How does a binder grip a surface where small greasy patches lie among acidic side chains and an arginine? Covering the patches sheds water, but any charge buried along the way needs a polar partner. That was the problem posed by this site on UPF0125 protein DEM34_04970 from Spiribacter halobius.

Target sequence: MAGSEATAYLSVEVAYARPERQEIVAVQVPAGTTVAGAIDASGIRERFPEIDLGAQPVGIYGHVVELTTRVRDRDRIEIYRPLQADPKAQRRERARRQRRRR

Starting nanobody: QVQLVETGGGLVQTGGSLRLSCKASGRTFGDYNMGWFRQAPGKERDFVAKIYQFVDLTTYADSVKGRFTISRDNASNMVYLLMNNLKPEDTAVYYCAAWNIFSASRGRPGSPDYWGQGTQVTVSS

This is the structural model for those sequences.
């Protein structure tokens, strides 16, 4: 019997801007999926293996979020370039990552 | 960063079943997507199955769909491959594999970052 799960599916987008090309991938994910999960489900990391989620902040509607943040329907997840020119932002990202892992 | 050790291989007759286990040692099992590959004698290592950490998603090679099931248990750092209705062409060394979710790929796009030592599965007619 097909699994008639009560799980709602969400429509989200994952965006990755390269210098010469912007890539946006639409993906359907179960409710409860995290930002990291949506990025994986999109396949964008297989297409762009240089993506390093330890070094690149991600955001939703211009606000940096944690990789464990639950996505909402119609969210656009944005993978930003590394913030090499802002050491304060870099320290905050490392601290956020360490808190999530601990 | 992660060491992978497979167990559960062996000799089985056509139509039989086996369950492979992979114990991952290391602090950050939850940072990896996990999977299985296999290598028959004289052949390249082929993808079998993958299970994702942060999304409820599994993928399988066409040749094993409906017969093989991958699962993971984050509490015990274990990955499993349940193999049903085994065929002689399933004979291979089976490797547990890991992809780091947060770091850039170490090699070719889509290739695992870490491998186990392998466990032999032999399916006799």
């Amino acid at each position: 019997m097909a699994g008639s799960e009560a799980t709602a599916y969400l429509s989200v987008e994952v965006a990755y801007a390269r210098p010469e090309r912007q890539e946006i991938v639409a993906v359907q994910v179960p409710a409860g999926t995290t930002v990291a999960g949506a990025i994986d489900a999109s396949g964008i990391r297989e297409r762009f293996p240089e993506i390093d989620l330890g070094a690149q902040p991600v955001g939703i509607y211009g606000h940096v979020v944690e990789l464990t943040t639950r996505v909402r329907d119609r969210d656009r997840i944005e993978i930003y370039r590394p913030l090499q020119a802002d050491p304060k932002a870099q320290r905050r990202e490392r601290a956020r990552r360490q808190r999530r892992r601990r | 960063q992660v060491q992978l050790v497979e167990t559960g291989g062996g000799l089985v007759q056509t139509g039989g079943s086996l369950r492979l286990s992979c114990k991952a040692s290391g602090r950050t099992f939850g940072d990896y997507n996990m999977g299985w590959f296999r290598q028959a004698p004289g052949k390249e290592r082929d993808f079998v199955a993958k299970i994702y950490q942060f999304v409820d998603l599994t993928t399988y090679a066409d040749s094993v769909k409906g017969r093989f099931t991958i699962s993971r248990d984050n509490a015990s750092n274990m990955v499993y491959l349940l193999m049903n209705n085994l065929k002689p062409e399933d004979t291979a060394v089976y490797y547990c594999a890991a992809w780091n979710i947060f770091s850039a790929s170490r090699g070719r796009p889509g290739s695992p970052d870490y491998w186990g030592q392998g466990t032999q599965v032999t399916v006799s007619s």

All structures were predictions, and effects on binding were computed from them rather than measured. Numbering runs sequentially along each chain, not by an antibody scheme.

At the start, the binder's Asn33 in CDR1 hydrogen-bonded to target Asp40. CDR2 covered the helix around that aspartate, and its Lys50 formed a salt bridge with target Glu46. CDR3 lay along target Arg45 and the loop from Pro49 to Leu53. Each mutant was built on the current lead, initially this design.

## Mutant 1: positions 101 and 104

Ile101→Tyr and Ala104→Ser, placed in the current lead, seemed unfavorable to predicted binding. The nanobody adopted a different pose. Position 101 traded its backbone hydrogen bond to target Arg45 for contact with Pro30, Thr33 and Ala41, while position 104 left target Glu50 and merely grazed Thr34 and Thr68. Neither change was kept.

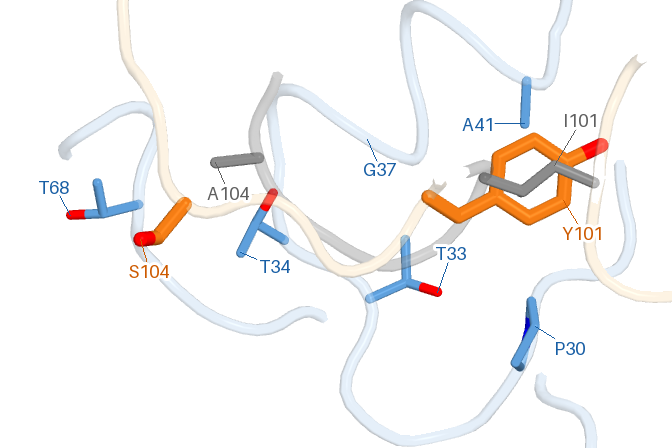
Ile101→Tyr and Ala104→Ser near target Pro30, Thr33, Ala41 and Thr68, with the old binder laid onto the new pose (old side chains gray, new ones orange, target blue). Dashes in these pictures mark polar contacts in a single prediction; the text follows the consensus of the predictions, so the two can differ.

## Mutant 2: position 54

When Phe54→Leu was introduced, predicted binding improved. Phenylalanine had rested on target Ala36, and leucine reached Gly37 as well. Elsewhere, binder Ile101 gained contact with target Asp40, while binder Val55 lost target Ala41. A branched side chain may fit these small helix residues better than a flat ring. This became the current lead.

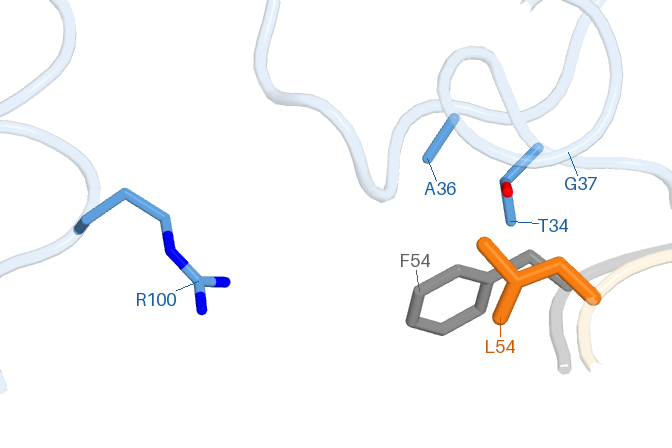
Phe54→Leu beside target Thr34, Ala36 and Gly37.

## Mutant 3: position 102

With Phe102→Tyr, the modelled complex seemed about as tightly bound. Both rings lay against target Leu53 and Leu67, and the backbone hydrogen bonds to Arg45 and Leu53 persisted. The hydroxyl apparently added little, and phenylalanine stayed.

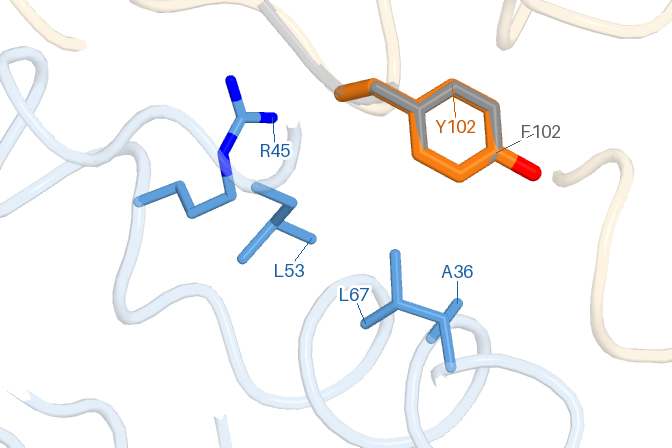
Phe102→Tyr among target Arg45, Leu53 and Leu67.

## Mutant 4: positions 33, 104 and 105

The sequence containing Asn33→Ile, Ala104→Ile and Ser105→Phe was predicted to bind far more loosely. The original residues had engaged target Asp40, Glu50 and Pro49, respectively, but the mutant could not be placed reliably and was dropped. Isoleucine cannot reproduce asparagine's side-chain hydrogen bond, which is one possible cause.

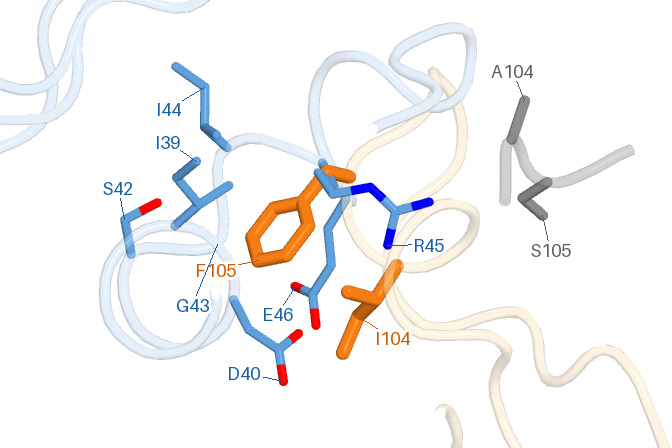
Ser105→Phe and Ala104→Ile laid onto the earlier pose, with target Asp40, Arg45 and Glu46.

## Mutant 5: positions 33 and 101

Asn33→His and Ile101→Tyr together appeared highly unfavorable to computed binding. Both original residues had touched target Asp40, and Ile101 also bonded to target Arg45. No trustworthy pose emerged, perhaps because the rings crowded that spot. The current lead stood.

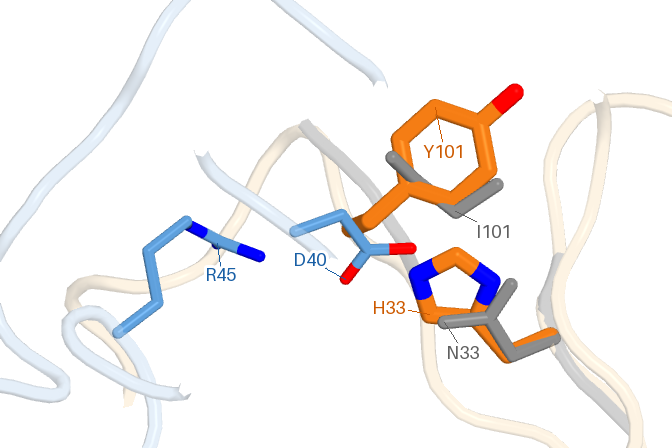
Ile101→Tyr and Asn33→His laid onto the earlier pose beside target Asp40 and Arg45.

## Mutant 6: positions 52, 103 and 104

When Tyr52→Phe, Ser103→Lys and Ala104→Ser went in, predicted binding declined. The three positions kept their respective contacts with target Asp40, Arg45 and Glu50, so the contacts did not explain the loss. The mutant was set aside.

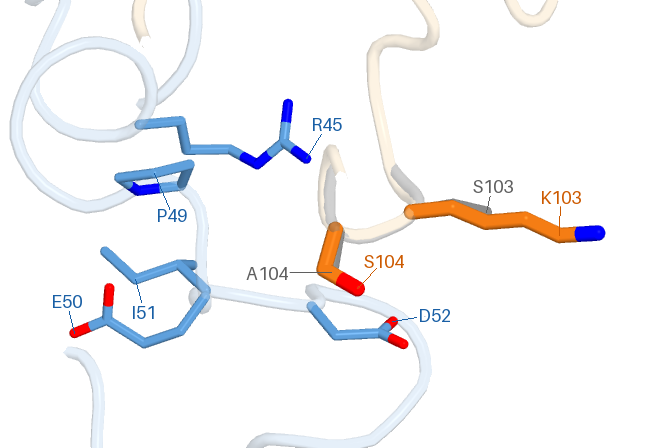
Ala104→Ser and Ser103→Lys near target Arg45, Glu50 and Asp52.

## Mutant 7: positions 52, 104 and 110

With Tyr52→Asp, Ala104→Leu and Gly110→Arg, the modelled complex seemed much more loosely bound. The old residues had leaned on target Asp40 and Glu50 and brushed Glu46. The mutant had no dependable pose and was discarded. A new carboxylate near target Asp40 could be repelled, although that change was not tested alone.

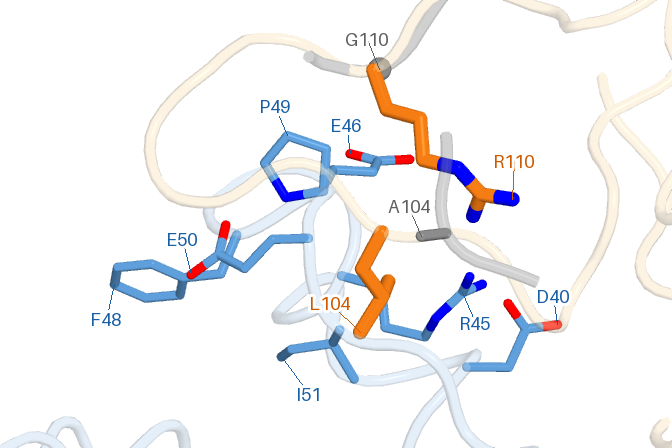
Ala104→Leu and Gly110→Arg laid onto the earlier pose, with target Glu46, Pro49 and Glu50.

## Mutant 8: position 102

The sequence containing Phe102→Asn was predicted to bind far more loosely. Phenylalanine had covered target Leu53 and Leu67, and without it the pose became uncertain. A short polar amide probably cannot replace a ring against two leucines. The current lead was unchanged.

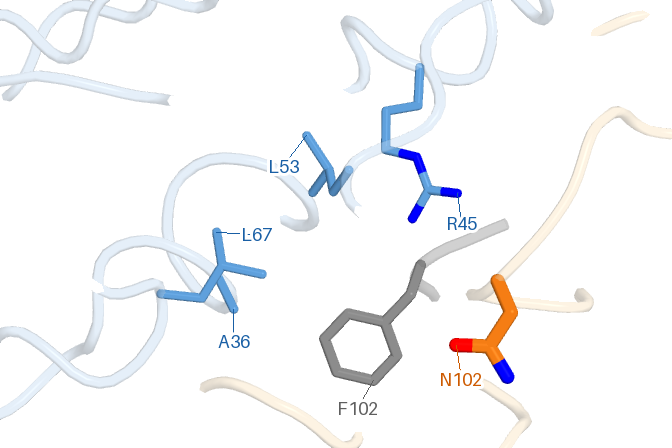
Phe102→Asn with target Arg45, Leu53 and Leu67.

## Mutant 9: positions 57, 103 and 104

Leu57→Ile, Ser103→Thr and Ala104→His seemed jointly unfavorable to predicted binding. Position 57 remained peripheral, and Thr103 kept the backbone bond to target Arg45. His104 only skimmed the loop where alanine had sat against target Glu50, and binder Ser105 lost its backbone bond with target Pro49. Histidine's bulk may have nudged the loops apart. None of the changes was kept.

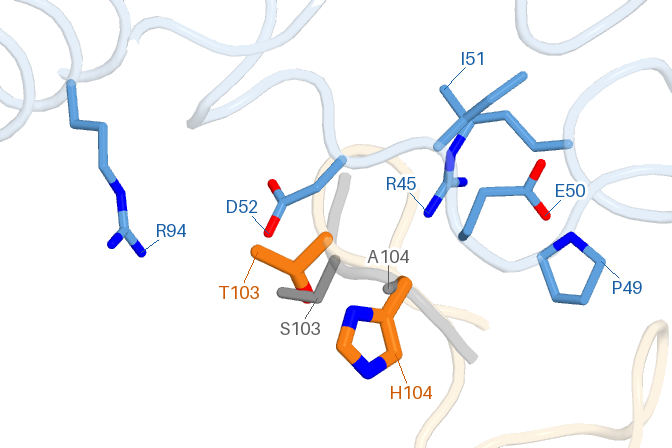
Ala104→His and Ser103→Thr along target Arg45 and Pro49 through Asp52.

## Mutant 10: positions 101, 102 and 104

When Ile101→Val, Phe102→Tyr and Ala104→Pro were introduced, computed binding improved. Pro104 met target Asp52 as well as Glu50, and binder Val55 gained contact with target Thr33. Position 101 lost its packing against target Asp40, and position 102 lost its bond to target Arg45 but still covered the leucines. Proline may have stiffened CDR3 in a useful shape, though its contribution was not isolated. All three changes entered the current lead.

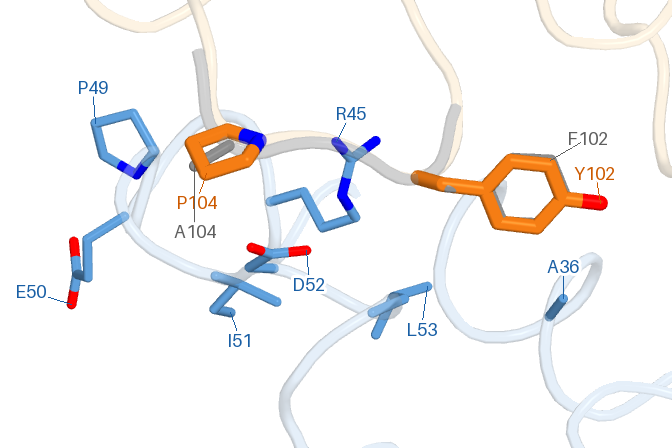
Phe102→Tyr and Ala104→Pro beside target Glu50, Asp52 and Leu53.

## Mutant 11: positions 54 and 101

With Leu54→Val and Val101→Leu, the predicted complex seemed far more loosely bound. Leu54 had covered target Ala36 and Gly37, and Val101 had bonded to target Arg45, but no reliable pose remained. Shorter reach at 54 or altered branching at 101 might be responsible. Both changes were dropped.

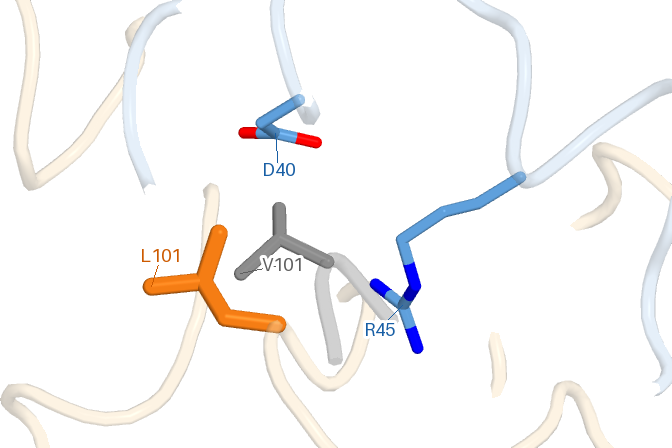
Val101→Leu near target Asp40 and Arg45.

## Mutant 12: position 102

The sequence containing Tyr102→Arg was computed to bind much more loosely. Tyrosine had nestled against target Leu53 and Leu67, whereas arginine gave no convincing pose. Despite the site's many acids, this hydrophobic patch seemed a poor home for a positive charge. Tyrosine stayed.

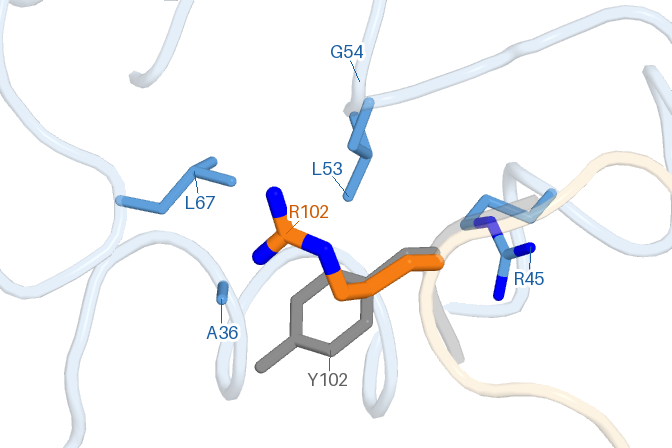
Tyr102→Arg with target Leu53, Gly54 and Leu67.

## Mutant 13: positions 100 and 110

Asn100→Glu and Gly110→Lys appeared strongly unfavorable to predicted binding. Lys110 settled against target Glu46, which glycine had hardly reached. However, position 100 lost its backbone hydrogen bond to target Arg45, and binder Val55 lost target Thr33. Those losses may have outweighed the gain, and the current lead stood.

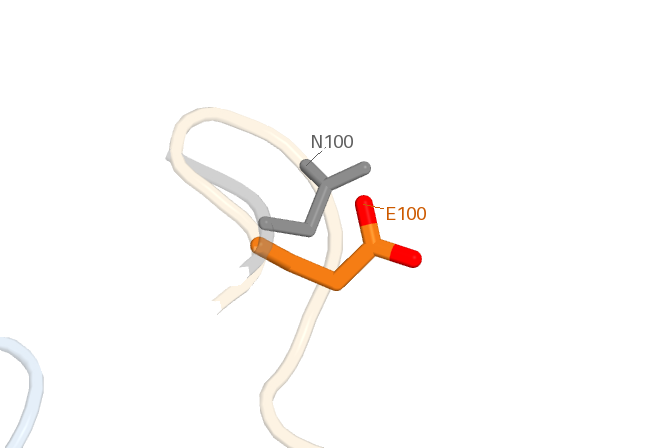
Asn100→Glu, with no target residue close enough to be drawn.

## Mutant 14: positions 103 and 105

When Ser103→Lys and Ser105→Tyr were introduced, predicted binding improved. Both positions kept their backbone bonds, to target Arg45 and Pro49 respectively, and Tyr105 added packing across target Arg45, Glu46 and Pro49. Binder Lys50 lost its salt bridge to target Glu46. The ring's broad contact plausibly compensated, though lysine's charge may also have suited the acidic surroundings. The pair joined the current lead.

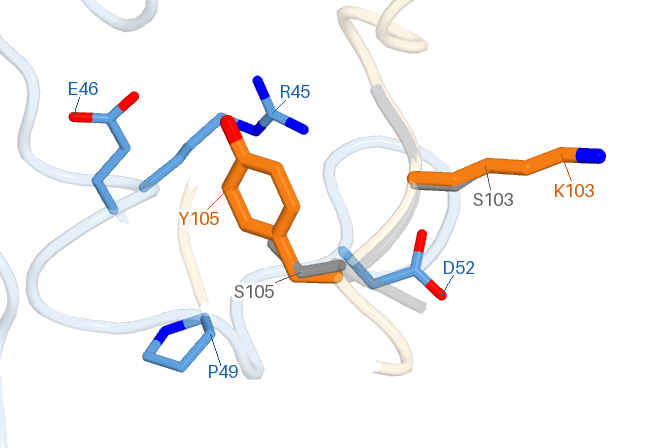
Ser105→Tyr and Ser103→Lys beside target Arg45, Glu46, Pro49 and Asp52.

## Mutant 15: positions 101 and 102

With Val101→Tyr and Tyr102→His, the modelled complex seemed far more loosely bound. The old pair had engaged target Asp40, Arg45, Leu53 and Leu67, while the new pair left the pose unresolved. Excess bulk at 101 or a more polar ring at 102 could explain this. Neither was retained.

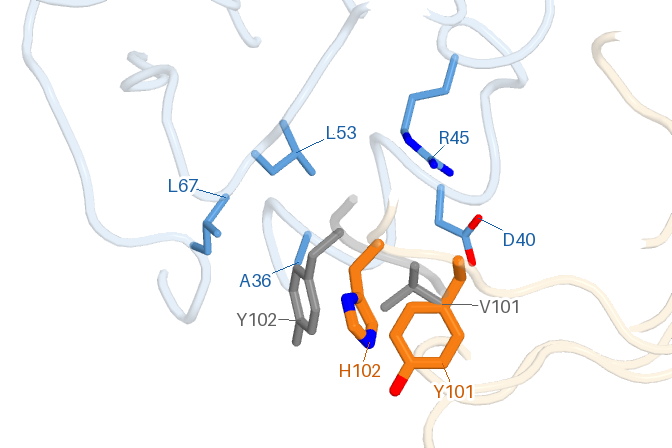
Tyr102→His and Val101→Tyr with target Asp40, Arg45, Leu53 and Leu67.

## Mutant 16: position 102

The sequence containing Tyr102→Glu was predicted to bind much more loosely. The ring that had covered target Leu53 and Leu67 was gone, and no credible pose emerged. Burying a carboxylate against leucines would probably be costly. The current lead kept its tyrosine.

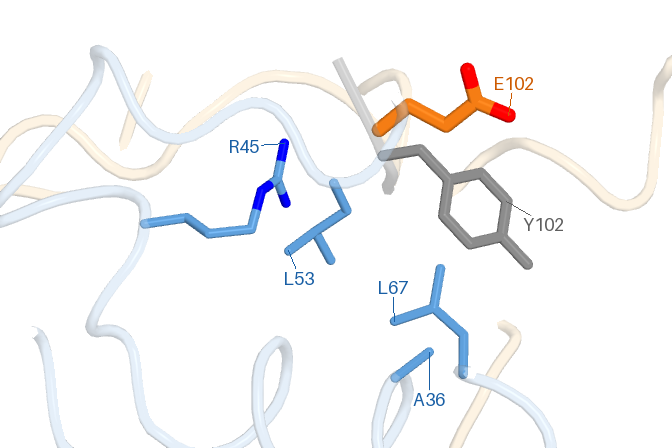
Tyr102→Glu laid onto the earlier pose near target Arg45, Leu53 and Leu67.

## Mutant 17: position 55

Val55→Leu seemed highly unfavorable to computed binding. Valine had fitted among target Val29, Pro30, Thr33, Gly37 and Ala41, but the mutant could not be positioned with confidence. Both side chains are hydrophobic, so size or shape was the likely problem. Valine stayed.

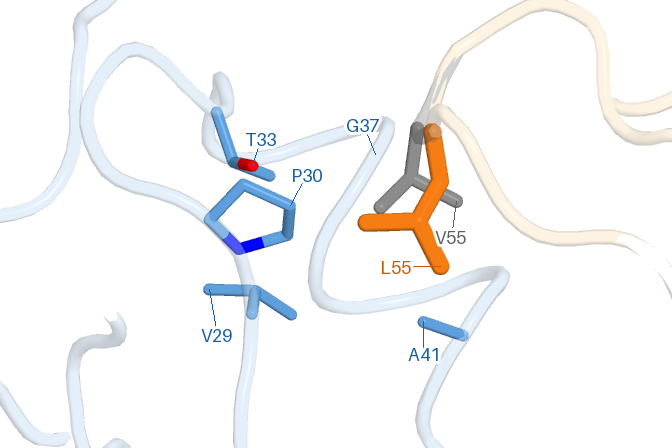
Val55→Leu laid onto the earlier pose among target Val29, Pro30, Thr33, Gly37 and Ala41.

## Mutant 18: positions 100 and 102

When Asn100→Asp and Tyr102→Phe went in, predicted binding declined sharply. The backbone bonds to target Arg45 and Leu53 survived, but the pose shifted and the ring lost target Leu67. The two rings had been interchangeable in mutant 3, which cast suspicion on the aspartate without isolating it. Neither change was kept.

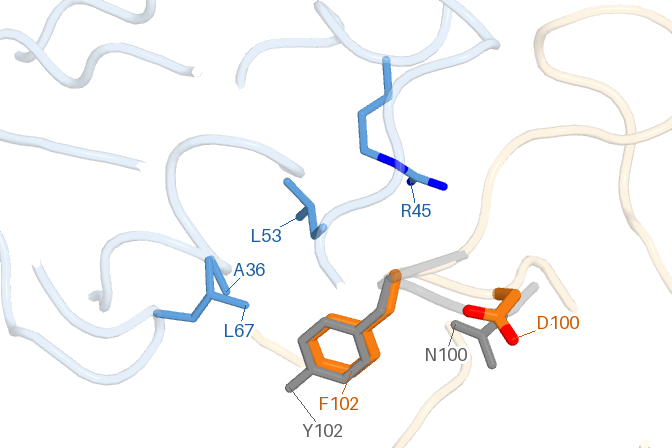
Tyr102→Phe and Asn100→Asp with target Arg45, Leu53 and Leu67.

## What this target wants

The best design was mutant 14, with a confidently modelled interface and far better predicted binding than the start. It carried Phe54→Leu, Ile101→Val, Phe102→Tyr, Ser103→Lys, Ala104→Pro and Ser105→Tyr.

Final sequence: QVQLVETGGGLVQTGGSLRLSCKASGRTFGDYNMGWFRQAPGKERDFVAKIYQLVDLTTYADSVKGRFTISRDNASNMVYLLMNNLKPEDTAVYYCAAWNVYKPYRGRPGSPDYWGQGTQVTVSS

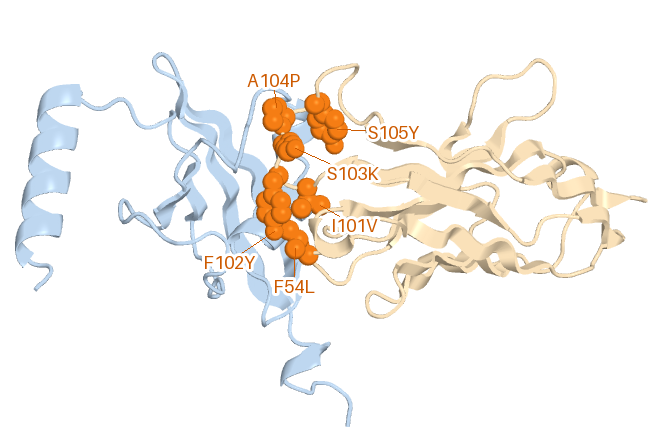
The final complex, with the target pale blue, the binder pale orange and the side chains that differ from the start as orange spheres.

On the target's helix, the predictions favored closely fitted aliphatic side chains: binder Leu54 over target Ala36 and Gly37, and binder Val55 in the neighboring hollow. Every lead also kept binder Asn33 and Tyr52 against target Asp40.

In CDR3, they favored phenylalanine or tyrosine at 102 against target Leu53 and Leu67, supported by backbone hydrogen bonds to target Arg45, Pro49 and Leu53. With less certainty, because these positions changed only in groups, they favored neutral asparagine at 100, valine or isoleucine at 101, compact proline or alanine at 104, and Tyr105 paired with Lys103.

The clearest things to avoid were a charge or a small polar side chain at 102, and leucine at 55. Mutants with an acid at 100, tyrosine at 101 or a bulky residue at 104 also consistently fared worse, though always alongside other changes. For all this site's charge, the predictions favored snug packing around a well hydrogen-bonded backbone.